# Fitting an antibody Fv to the helical face of a carrier protein

The site on this target, a carrier domain-containing protein from Actinomycetes, mixes acidic side chains with histidines, small polar residues and patches of hydrocarbon. A binder has to cover this mostly helical surface while compensating the charged and polar groups that it strips of water. All structures and binding effects described here come from computation rather than measurement, and they may be mistaken.

Target sequence: MTELTLTELTDILRECAGEDEALTDYEGDVGEAELESLGYDSLALMEAASRVKREYGVELSDGGLAEIRTLHQFVTAVNEHLASAAAGRAG

Starting Fv: VH: EVQLEESGPELVRPGTSVKISCKASGYSFTYLYLGWVKQRPGHGFEWIGDISLYYGYTTNNEKFRGKAILTADTSSSTAYMQLSSLTSEDSAVYFCARKSFIIIGLDYWGQGTSVTVSS VL: DIVLTQAAFSNPVTLGASASISCRSSKSLLNIFGVSLLYWYLQKPGQSPQLLIYQASNRASGAPDRFSGSGSGTDFTLRISRVEAEDVGVYYCAQSDRGLLTFGGGTKLEIK

The two are predicted to dock like this:
Amino acid sequence: MTELTLTELTDILRECAGEDEALTDYEGDVGEAELESLGYDSLALMEAASRVKREYGVELSDGGLAEIRTLHQFVTAVNEHLASAAAGRAG
Amino acid sequence: EVQLEESGPELVRPGTSVKISCKASGYSFTYLYLGWVKQRPGHGFEWIGDISLYYGYTTNNEKFRGKAILTADTSSSTAYMQLSSLTSEDSAVYFCARKSFIIIGLDYWGQGTSVTVSS
Amino acid sequence: DIVLTQAAFSNPVTLGASASISCRSSKSLLNIFGVSLLYWYLQKPGQSPQLLIYQASNRASGAPDRFSGSGSGTDFTLRISRVEAEDVGVYYCAQSDRGLLTFGGGTKLEIK
Repeated sequence: MTELTLTELTDILRECAGEDEALTDYEGDVGEAELESLGYDSLALMEAASRVKREYGVELSDGGLAEIRTLHQFVTAVNEHLASAAAGRAG
Repeated sequence: EVQLEESGPELVRPGTSVKISCKASGYSFTYLYLGWVKQRPGHGFEWIGDISLYYGYTTNNEKFRGKAILTADTSSSTAYMQLSSLTSEDSAVYFCARKSFIIIGLDYWGQGTSVTVSS
Repeated sequence: DIVLTQAAFSNPVTLGASASISCRSSKSLLNIFGVSLLYWYLQKPGQSPQLLIYQASNRASGAPDRFSGSGSGTDFTLRISRVEAEDVGVYYCAQSDRGLLTFGGGTKLEIK
């Protein structure tokens, strides 16, 4: 099972939302930046979540998606879902 | 199942510091957020903050600014909380718990660490 | 700050009967998708809290099916059908708002 990486998520967001300048120019750990500060609104996040569902088979709930505020949290949510699916099969 | 093992009880003097730990196991990914919660008789539960084990990012309750510092060691899957300038108000049981981004909340809790501040 | 209000004690119930525990929030707990971020925990004597209900009405893994949650916005109820002796403890509601968690004061389940 392939984990979602921060780089893969930023690539997905770039393709979905096209807000390259804020993401590219961020100085520091971009994963700690608030998604709103990077110019990503809830529509961009919903589109990215759809891509993640297609590529990783993970469906983030509406409750979860609304409470994801940083790229680190997004990556964490997806990988938590992947780990839970693996644990259920091993079970 | 995530399992959280906290460090043992602490008996400390006022004005000193203490550092307690929470080791996560039973989960194959390093992408964990661990929260810390204080419980005192008559005061219920107070959330202190949480930390990403992998990235070190914290979310902190402002009420604990200057009191609690959260850190993590990714290689050992261990979160730490340092409490400084201890007073009797810091005597409590401190729990760590996993912050799940499936449920958006705390689902698995450690056994608690008792901290007693006495003169 | 969001304040969650619970009565300190439930209405007394006999074993096998139903119990209800209320939680009232000073502010709506609905997020932008209409999901109420309200949680129920049980702390049995001498134990760590156990998650029972998440997001107002979803039963957590490992929670018995006799526990159910209801309510939205500001008024929430935990219902326990067929109360058992092992249900004794303090029930806490909790909420999440922009990553900040707060807890109710807890309701002790009373059995006649």

Numbering is sequential along each chain and follows no antibody scheme. Binder residues carry the prefix VH or VL, and residues without one belong to the target. Each step modifies the incumbent, the best design so far, and is compared with it.

## Step 1: VH Y33H

VH Y33, in CDR-H1, rests against target Q73 and T76. Histidine leaves predicted binding essentially unchanged, and the starting design remains the incumbent. The smaller ring only grazes H72 and T76, which suggests that the tyrosine's packing contributes little.

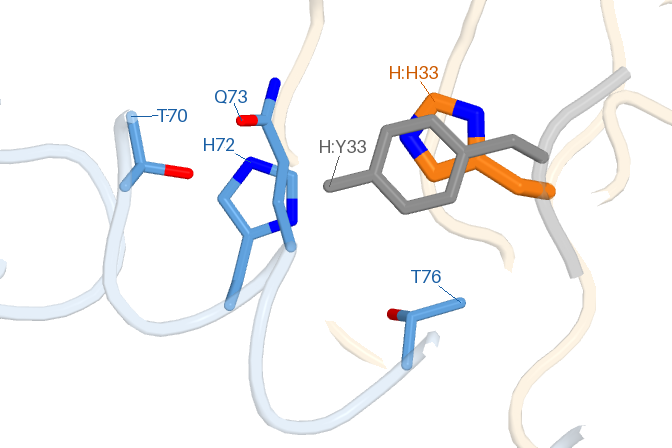
VH Y33H beside target H72, Q73 and T76, with the old side chain gray, the new one orange and target residues blue. Here and below, any dashes link polar atoms that lie close in one sampled model; only those that persist from model to model count as bonds in the text.

## Step 2: VL I32V

VL I32, in CDR-L1, makes glancing contact with S42 and A66. The valine variant is about level by the score and is not kept. It still brushes A66, and a position this peripheral probably has little to lose with one carbon.

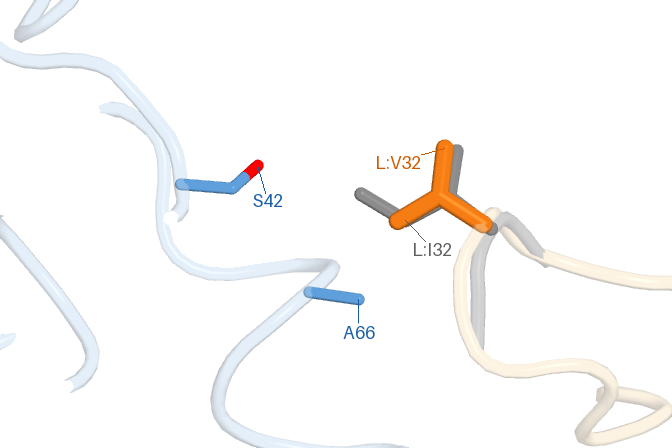
VL I32V near target S42 and A66.

## Step 3: VH Y33E/I104A and VL I32V

The same valine now accompanies changes to VH Y33, which lies on Q73 and T76, and VH I104, a CDR-H3 residue against G64 and E67. The combination is predicted to boost binding and becomes the incumbent.

VH A104 settles against G63, while VH E33 and VL V32 only skim the target. The backbone of VH I102 gains a hydrogen bond to S61, although VH R98 loses its salt bridge with E80. A smaller side chain may let CDR-H3 sit closer, but the alanine's contribution is not isolated.

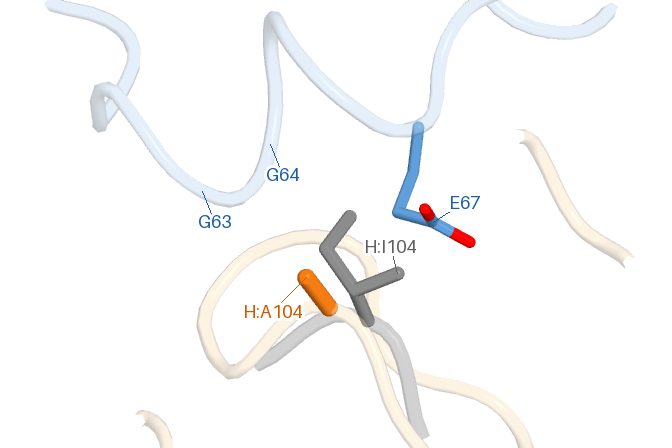
VH I104A with target G63, G64 and E67.

## Step 4: VH Y31F/Y55R and VL G99S

VH Y31 in CDR-H1 hydrogen-bonds to E3 and touches N79, E80 and A83. VH Y55 in CDR-H2 leans on H72, and VL G99 in CDR-L3 bonds to E67 through its backbone. Changing all three gives a design that is inferior by the score, so the incumbent stands.

VH F31 lacks the hydroxyl that bonded to E3, and VH R55 finds no stable partner. These losses plausibly outweigh a new bond from VL S99 to the backbone of E67.

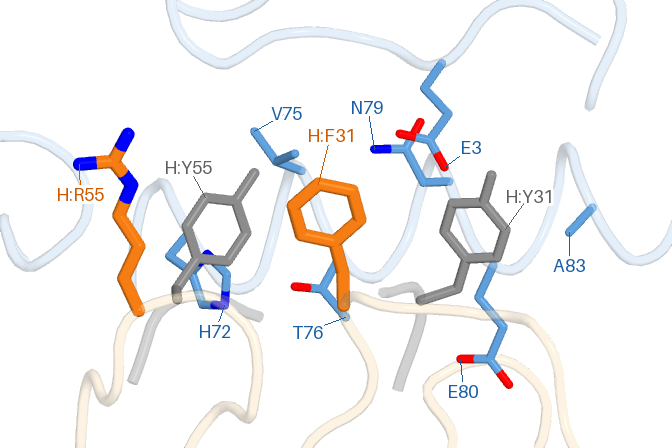
VH Y31F/Y55R with target E3, H72, T76 and N79.

## Step 5: VH T30K/E33Y/I102L

In CDR-H1, VH T30 lightly touches T76, and VH E33 grazes H72 and Q73. In CDR-H3, VH I102 lies against E80 and H81, its backbone bonding to S61 and E80. Together the changes are predicted to diminish binding, and they are dropped.

VH K30 forms a salt bridge with E3 and the restored VH Y33 bonds to H72, but VH L102 loses the backbone bonds. Moving the side chain's branch point may disturb the loop, though no single change can be blamed.

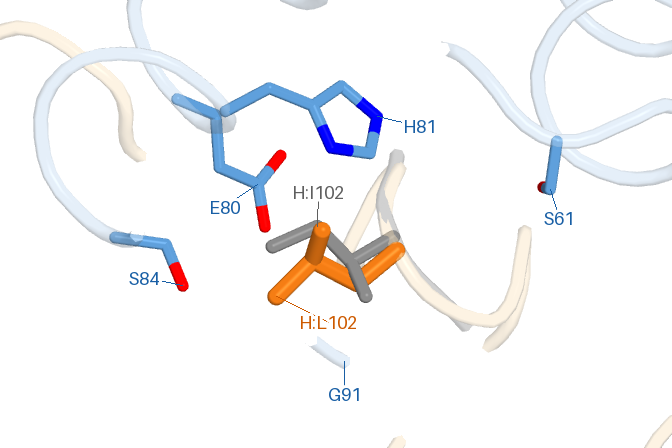
VH I102L with target S61, E80 and H81.

## Step 6: VH Y57D

VH Y57, in CDR-H2, hydrogen-bonds to D29 and also covers G31, E32 and H72. Aspartate is superior by the score and is carried forward.

VH D57 forms a hydrogen bond with H72, and nearby VH T59 gains one with R69. A short carboxylate is a good partner for a histidine ring, and this pairing apparently outweighs the cost of approaching the like-charged E32.

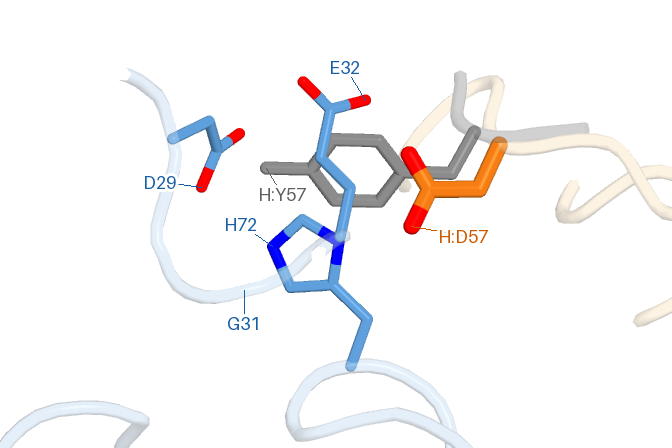
VH Y57D with target D29, G31, E32 and H72.

## Step 7: VH Y55H

Histidine replaces the CDR-H2 tyrosine that rests on H72. The change is predicted to diminish binding sharply and is rejected.

VH H55 still touches H72 and adds hydrogen bonds to its backbone and to T76, so the local contacts do not explain the drop. Elsewhere, VH I102 loses its bond to S61 and VH T59 its packing against R69, hinting at a wider shift in the fit.

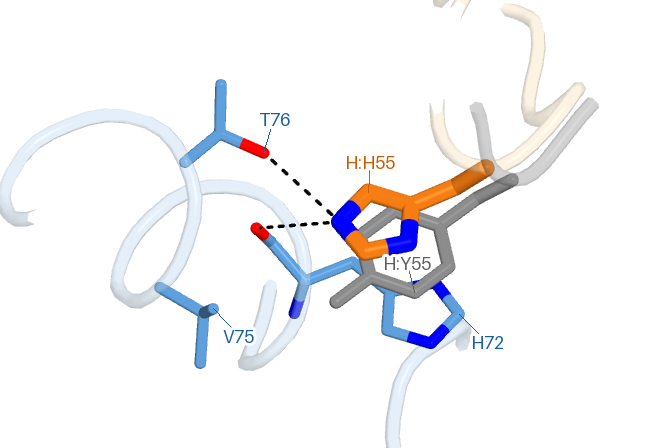
VH Y55H with target H72, V75 and T76.

## Step 8: VH F101Y

VH F101, in CDR-H3, nestles among E67, I68, Q73, T76 and A77, with its backbone bonded to E80. Adding a hydroxyl is predicted to boost binding, and this variant becomes the incumbent.

The ring keeps the same neighbours, while the residue's backbone gains a hydrogen bond to S61. Because that bond does not involve the hydroxyl, the benefit may come from better seating of the loop.

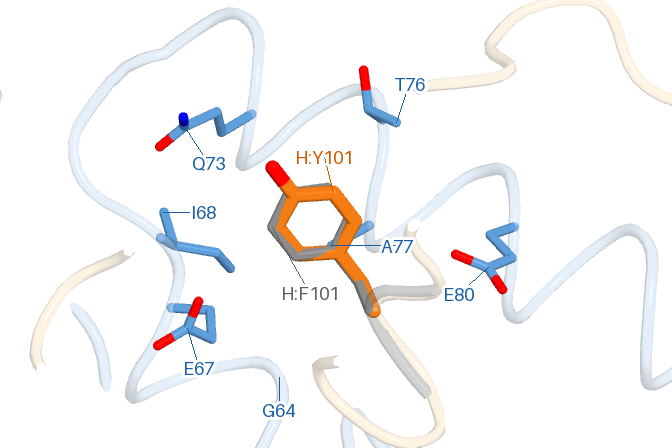
VH F101Y among target E67, I68, Q73, T76, A77 and E80.

## Step 9: VH Y101L

Leucine takes the place of the new tyrosine, which reaches from E67 and I68 across to Q73, T76 and A77. By the score the result is far inferior, and tyrosine stays.

VH L101 no longer reaches E67 or I68 and loses the backbone bond to S61. The VH K99 salt bridge with E67 and the VH Y31 bond to E3 also disappear. Spanning this surface seems to require a long, flat ring.

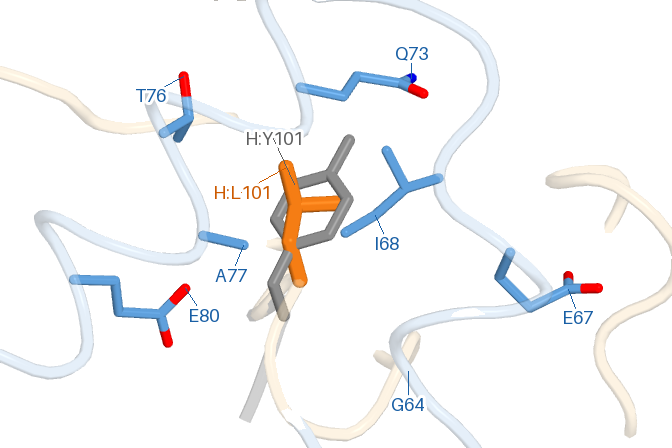
VH Y101L among target E67, I68, Q73, T76 and A77.

## Step 10: VH I102N

VH I102 lays its side chain against E80 and H81, while its backbone bonds to S61. Asparagine here is predicted to diminish binding and is not adopted.

VH N102 retains the S61 bond and adds one to H81, but gives up contact with E80. The new bond probably fails to repay the lost packing and the cost of dehydrating an amide.

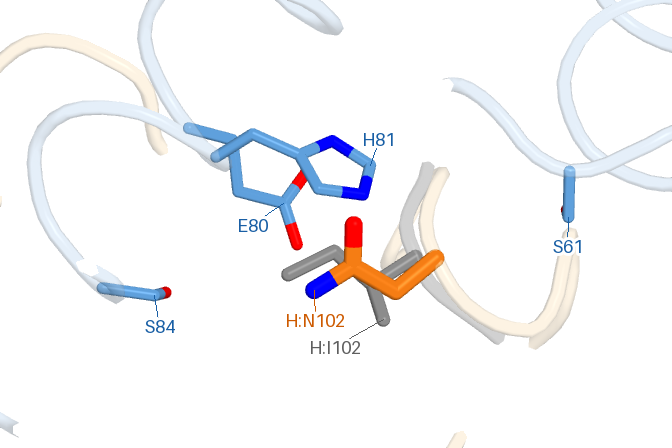
VH I102N with target S61, E80 and H81.

## Step 11: VL F33Y

VL F33, in CDR-L1, covers a largely hydrophobic patch formed by S42, M46, L65 and A66. Tyrosine makes no appreciable difference to predicted binding, so phenylalanine remains. The new residue covers the same patch and also reaches D62, suggesting that the shared ring does most of the work.

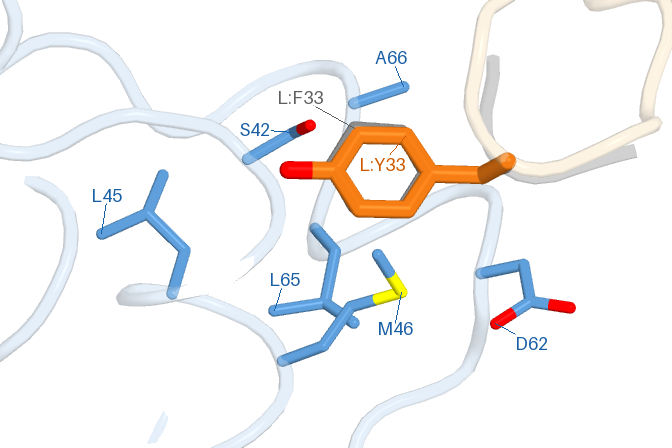
VL F33Y with target S42, M46, D62, L65 and A66.

## Step 12: VH Y55W/T59Y and VL F33R

This step alters VH Y55 on H72, its CDR-H2 neighbour VH T59 at the fringe of R69 and Q73, and VL F33 on the hydrophobic patch. The variant is far inferior by the score and is discarded.

VH W55 adds contact with V75 and a bond to T76, and VH Y59 rests on R69. VL R33 forms a salt bridge with D62 but leaves S42, L65 and A66, while E67 loses its salt bridge with VH K99 and its packing with VL L37. Uncovering the patch is one plausible cause, although the VH changes may share responsibility.

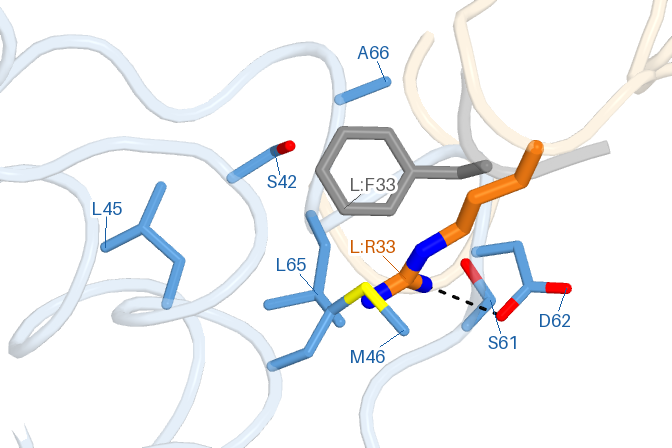
VL F33R with target S42, M46, D62, L65 and A66.

## Step 13: VH S100K

VH S100, in CDR-H3, hydrogen-bonds to E80, and lysine introduces a charge opposite to that partner's. The change is predicted to diminish binding greatly, and serine is retained.

The modelled complex has no reliable arrangement, so new contacts cannot be assigned. Lysine may simply be too long for a space that suits serine.

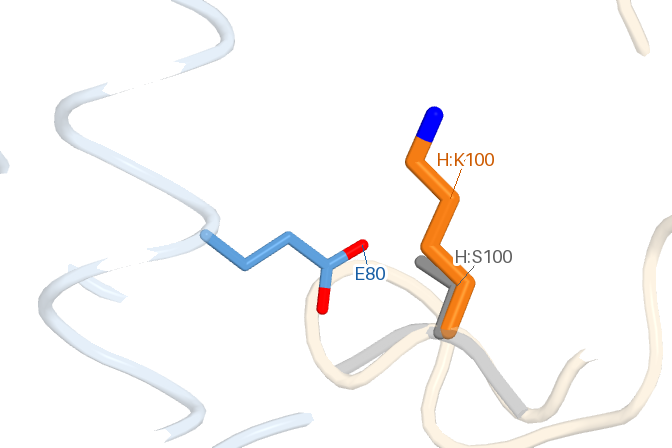
VH S100K near target E80, with the variant superimposed on the incumbent's pose.

## Step 14: VH D57L

VH D57 bonds to H72 while sitting close to the negative charge of E32. Leucine, similar in shape but uncharged, proves inferior by the score, leaving the incumbent in place.

VH L57 touches G31, E32 and H72, but its side chain cannot form hydrogen bonds. The original tyrosine also lacks the H72 bond, which supports that bond as the source of aspartate's advantage.

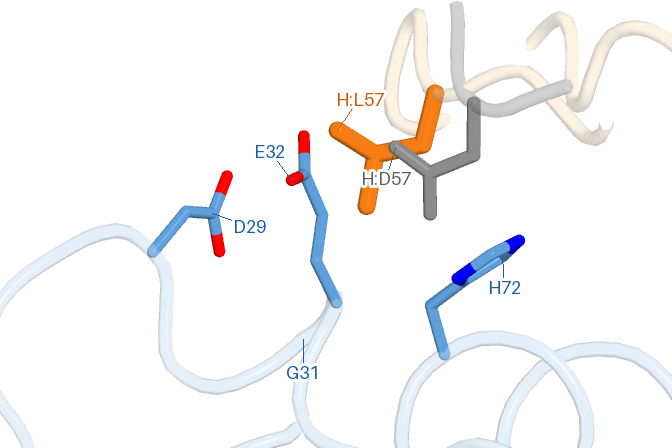
VH D57L with target G31, E32 and H72.

## Step 15: VH Y31F/Y55D and VL S96Y

VH Y31 bonds to E3 and lies along V75, T76 and N79. VH Y55 contacts H72, and VL S96 in CDR-L3 hydrogen-bonds to E67. Replacing them together is predicted to diminish binding severely, and none of the changes is kept.

VH F31 has no lasting contact, VH D55 brings another negative charge near E32, and VL Y96 touches E67 without the hydrogen bond. VH D57 also parts from H72, and VH I102 loses its S61 bond. The damage appears to be spread across the interface.

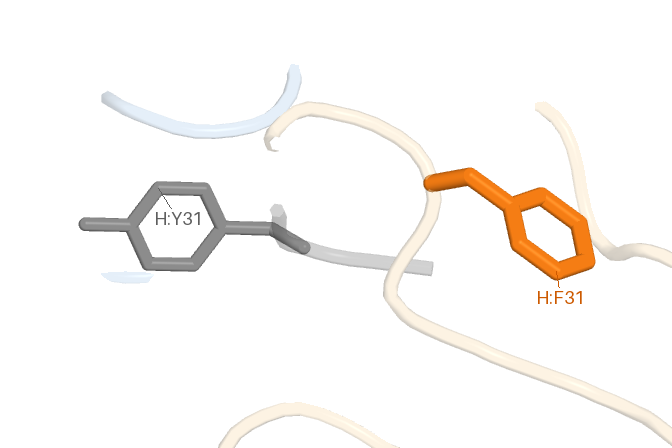
VH Y31F, with the old binder superimposed on the new pose and no target residue near enough to draw.

## Step 16: VL F33W

A larger ring replaces the phenylalanine over S42, M46, L65 and A66. The score shows a near tie, and the incumbent is unchanged. VL W33 keeps those contacts and extends to L45. The patch seems to accept different aromatic rings without rewarding extra size.

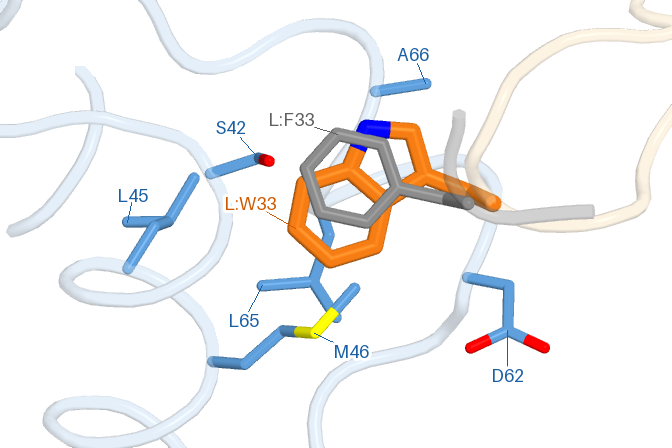
VL F33W with target S42, L45, M46, L65 and A66.

## Step 17: VH Y31R/Y55E/Y101S

Three tyrosines change: VH Y31 beside E3, V75, T76 and N79, VH Y55 on H72, and VH Y101 among E67, I68, Q73, T76 and A77. The resulting design is far inferior by the score and is set aside.

Its placement on the target is too uncertain for contacts to be read. Loss of so much aromatic surface is a likely cause, but the individual effects cannot be separated.

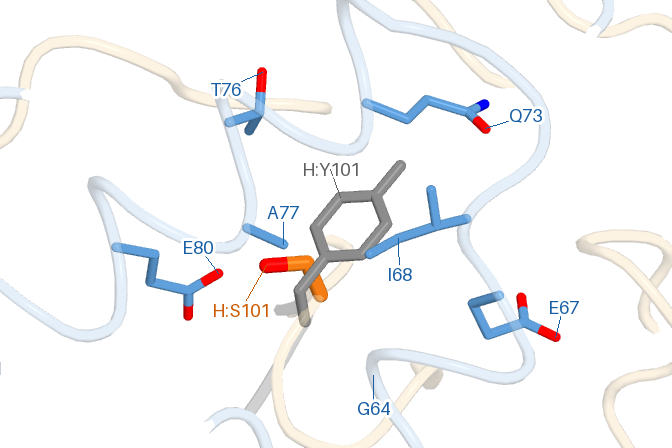
VH Y101S near target E67, I68, Q73, T76 and A77, with the variant superimposed on the incumbent's pose.

## Final design: VH Y33E/Y57D/F101Y/I104A and VL I32V

The best design overall is the incumbent from step 8, which also carries the changes from steps 3 and 6. It is far superior to the starting Fv by the score, and its interface is predicted with confidence.

Final Fv: VH: EVQLEESGPELVRPGTSVKISCKASGYSFTYLELGWVKQRPGHGFEWIGDISLYYGDTTNNEKFRGKAILTADTSSSTAYMQLSSLTSEDSAVYFCARKSYIIAGLDYWGQGTSVTVSS VL: DIVLTQAAFSNPVTLGASASISCRSSKSLLNVFGVSLLYWYLQKPGQSPQLLIYQASNRASGAPDRFSGSGSGTDFTLRISRVEAEDVGVYYCAQSDRGLLTFGGGTKLEIK

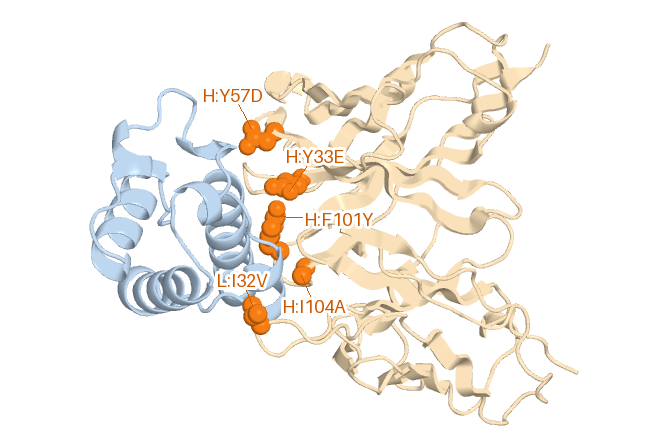
The whole final complex, with the target pale blue, the binder pale orange and side chains that differ from the start as orange spheres.

## What this target wants from a binder

The predictions favor an interface centred on CDR-H3, with backbone hydrogen bonds to S61 and E80. They prefer a small serine at VH 100, an aromatic ring at VH 101, with tyrosine ahead of phenylalanine, and a hydrophobic isoleucine at VH 102. Alanine at VH 104 is supported only as part of a combination.

Around H72, they favor tyrosine at VH 55 and a hydrogen-bonding aspartate at VH 57. At VL 33, phenylalanine, tyrosine and tryptophan serve the patch around M46 about equally. The bond from VH Y31 to E3 and the polar contacts of VH K99 and VL S96 with E67 look worth preserving, though none is tested alone.

The predictions argue against trading ring or hydrophobic contact for an extra hydrogen bond or salt bridge, and against adding positive charge merely because the target is acidic. On this surface, a side chain's fit appears to matter more than the sign of its charge.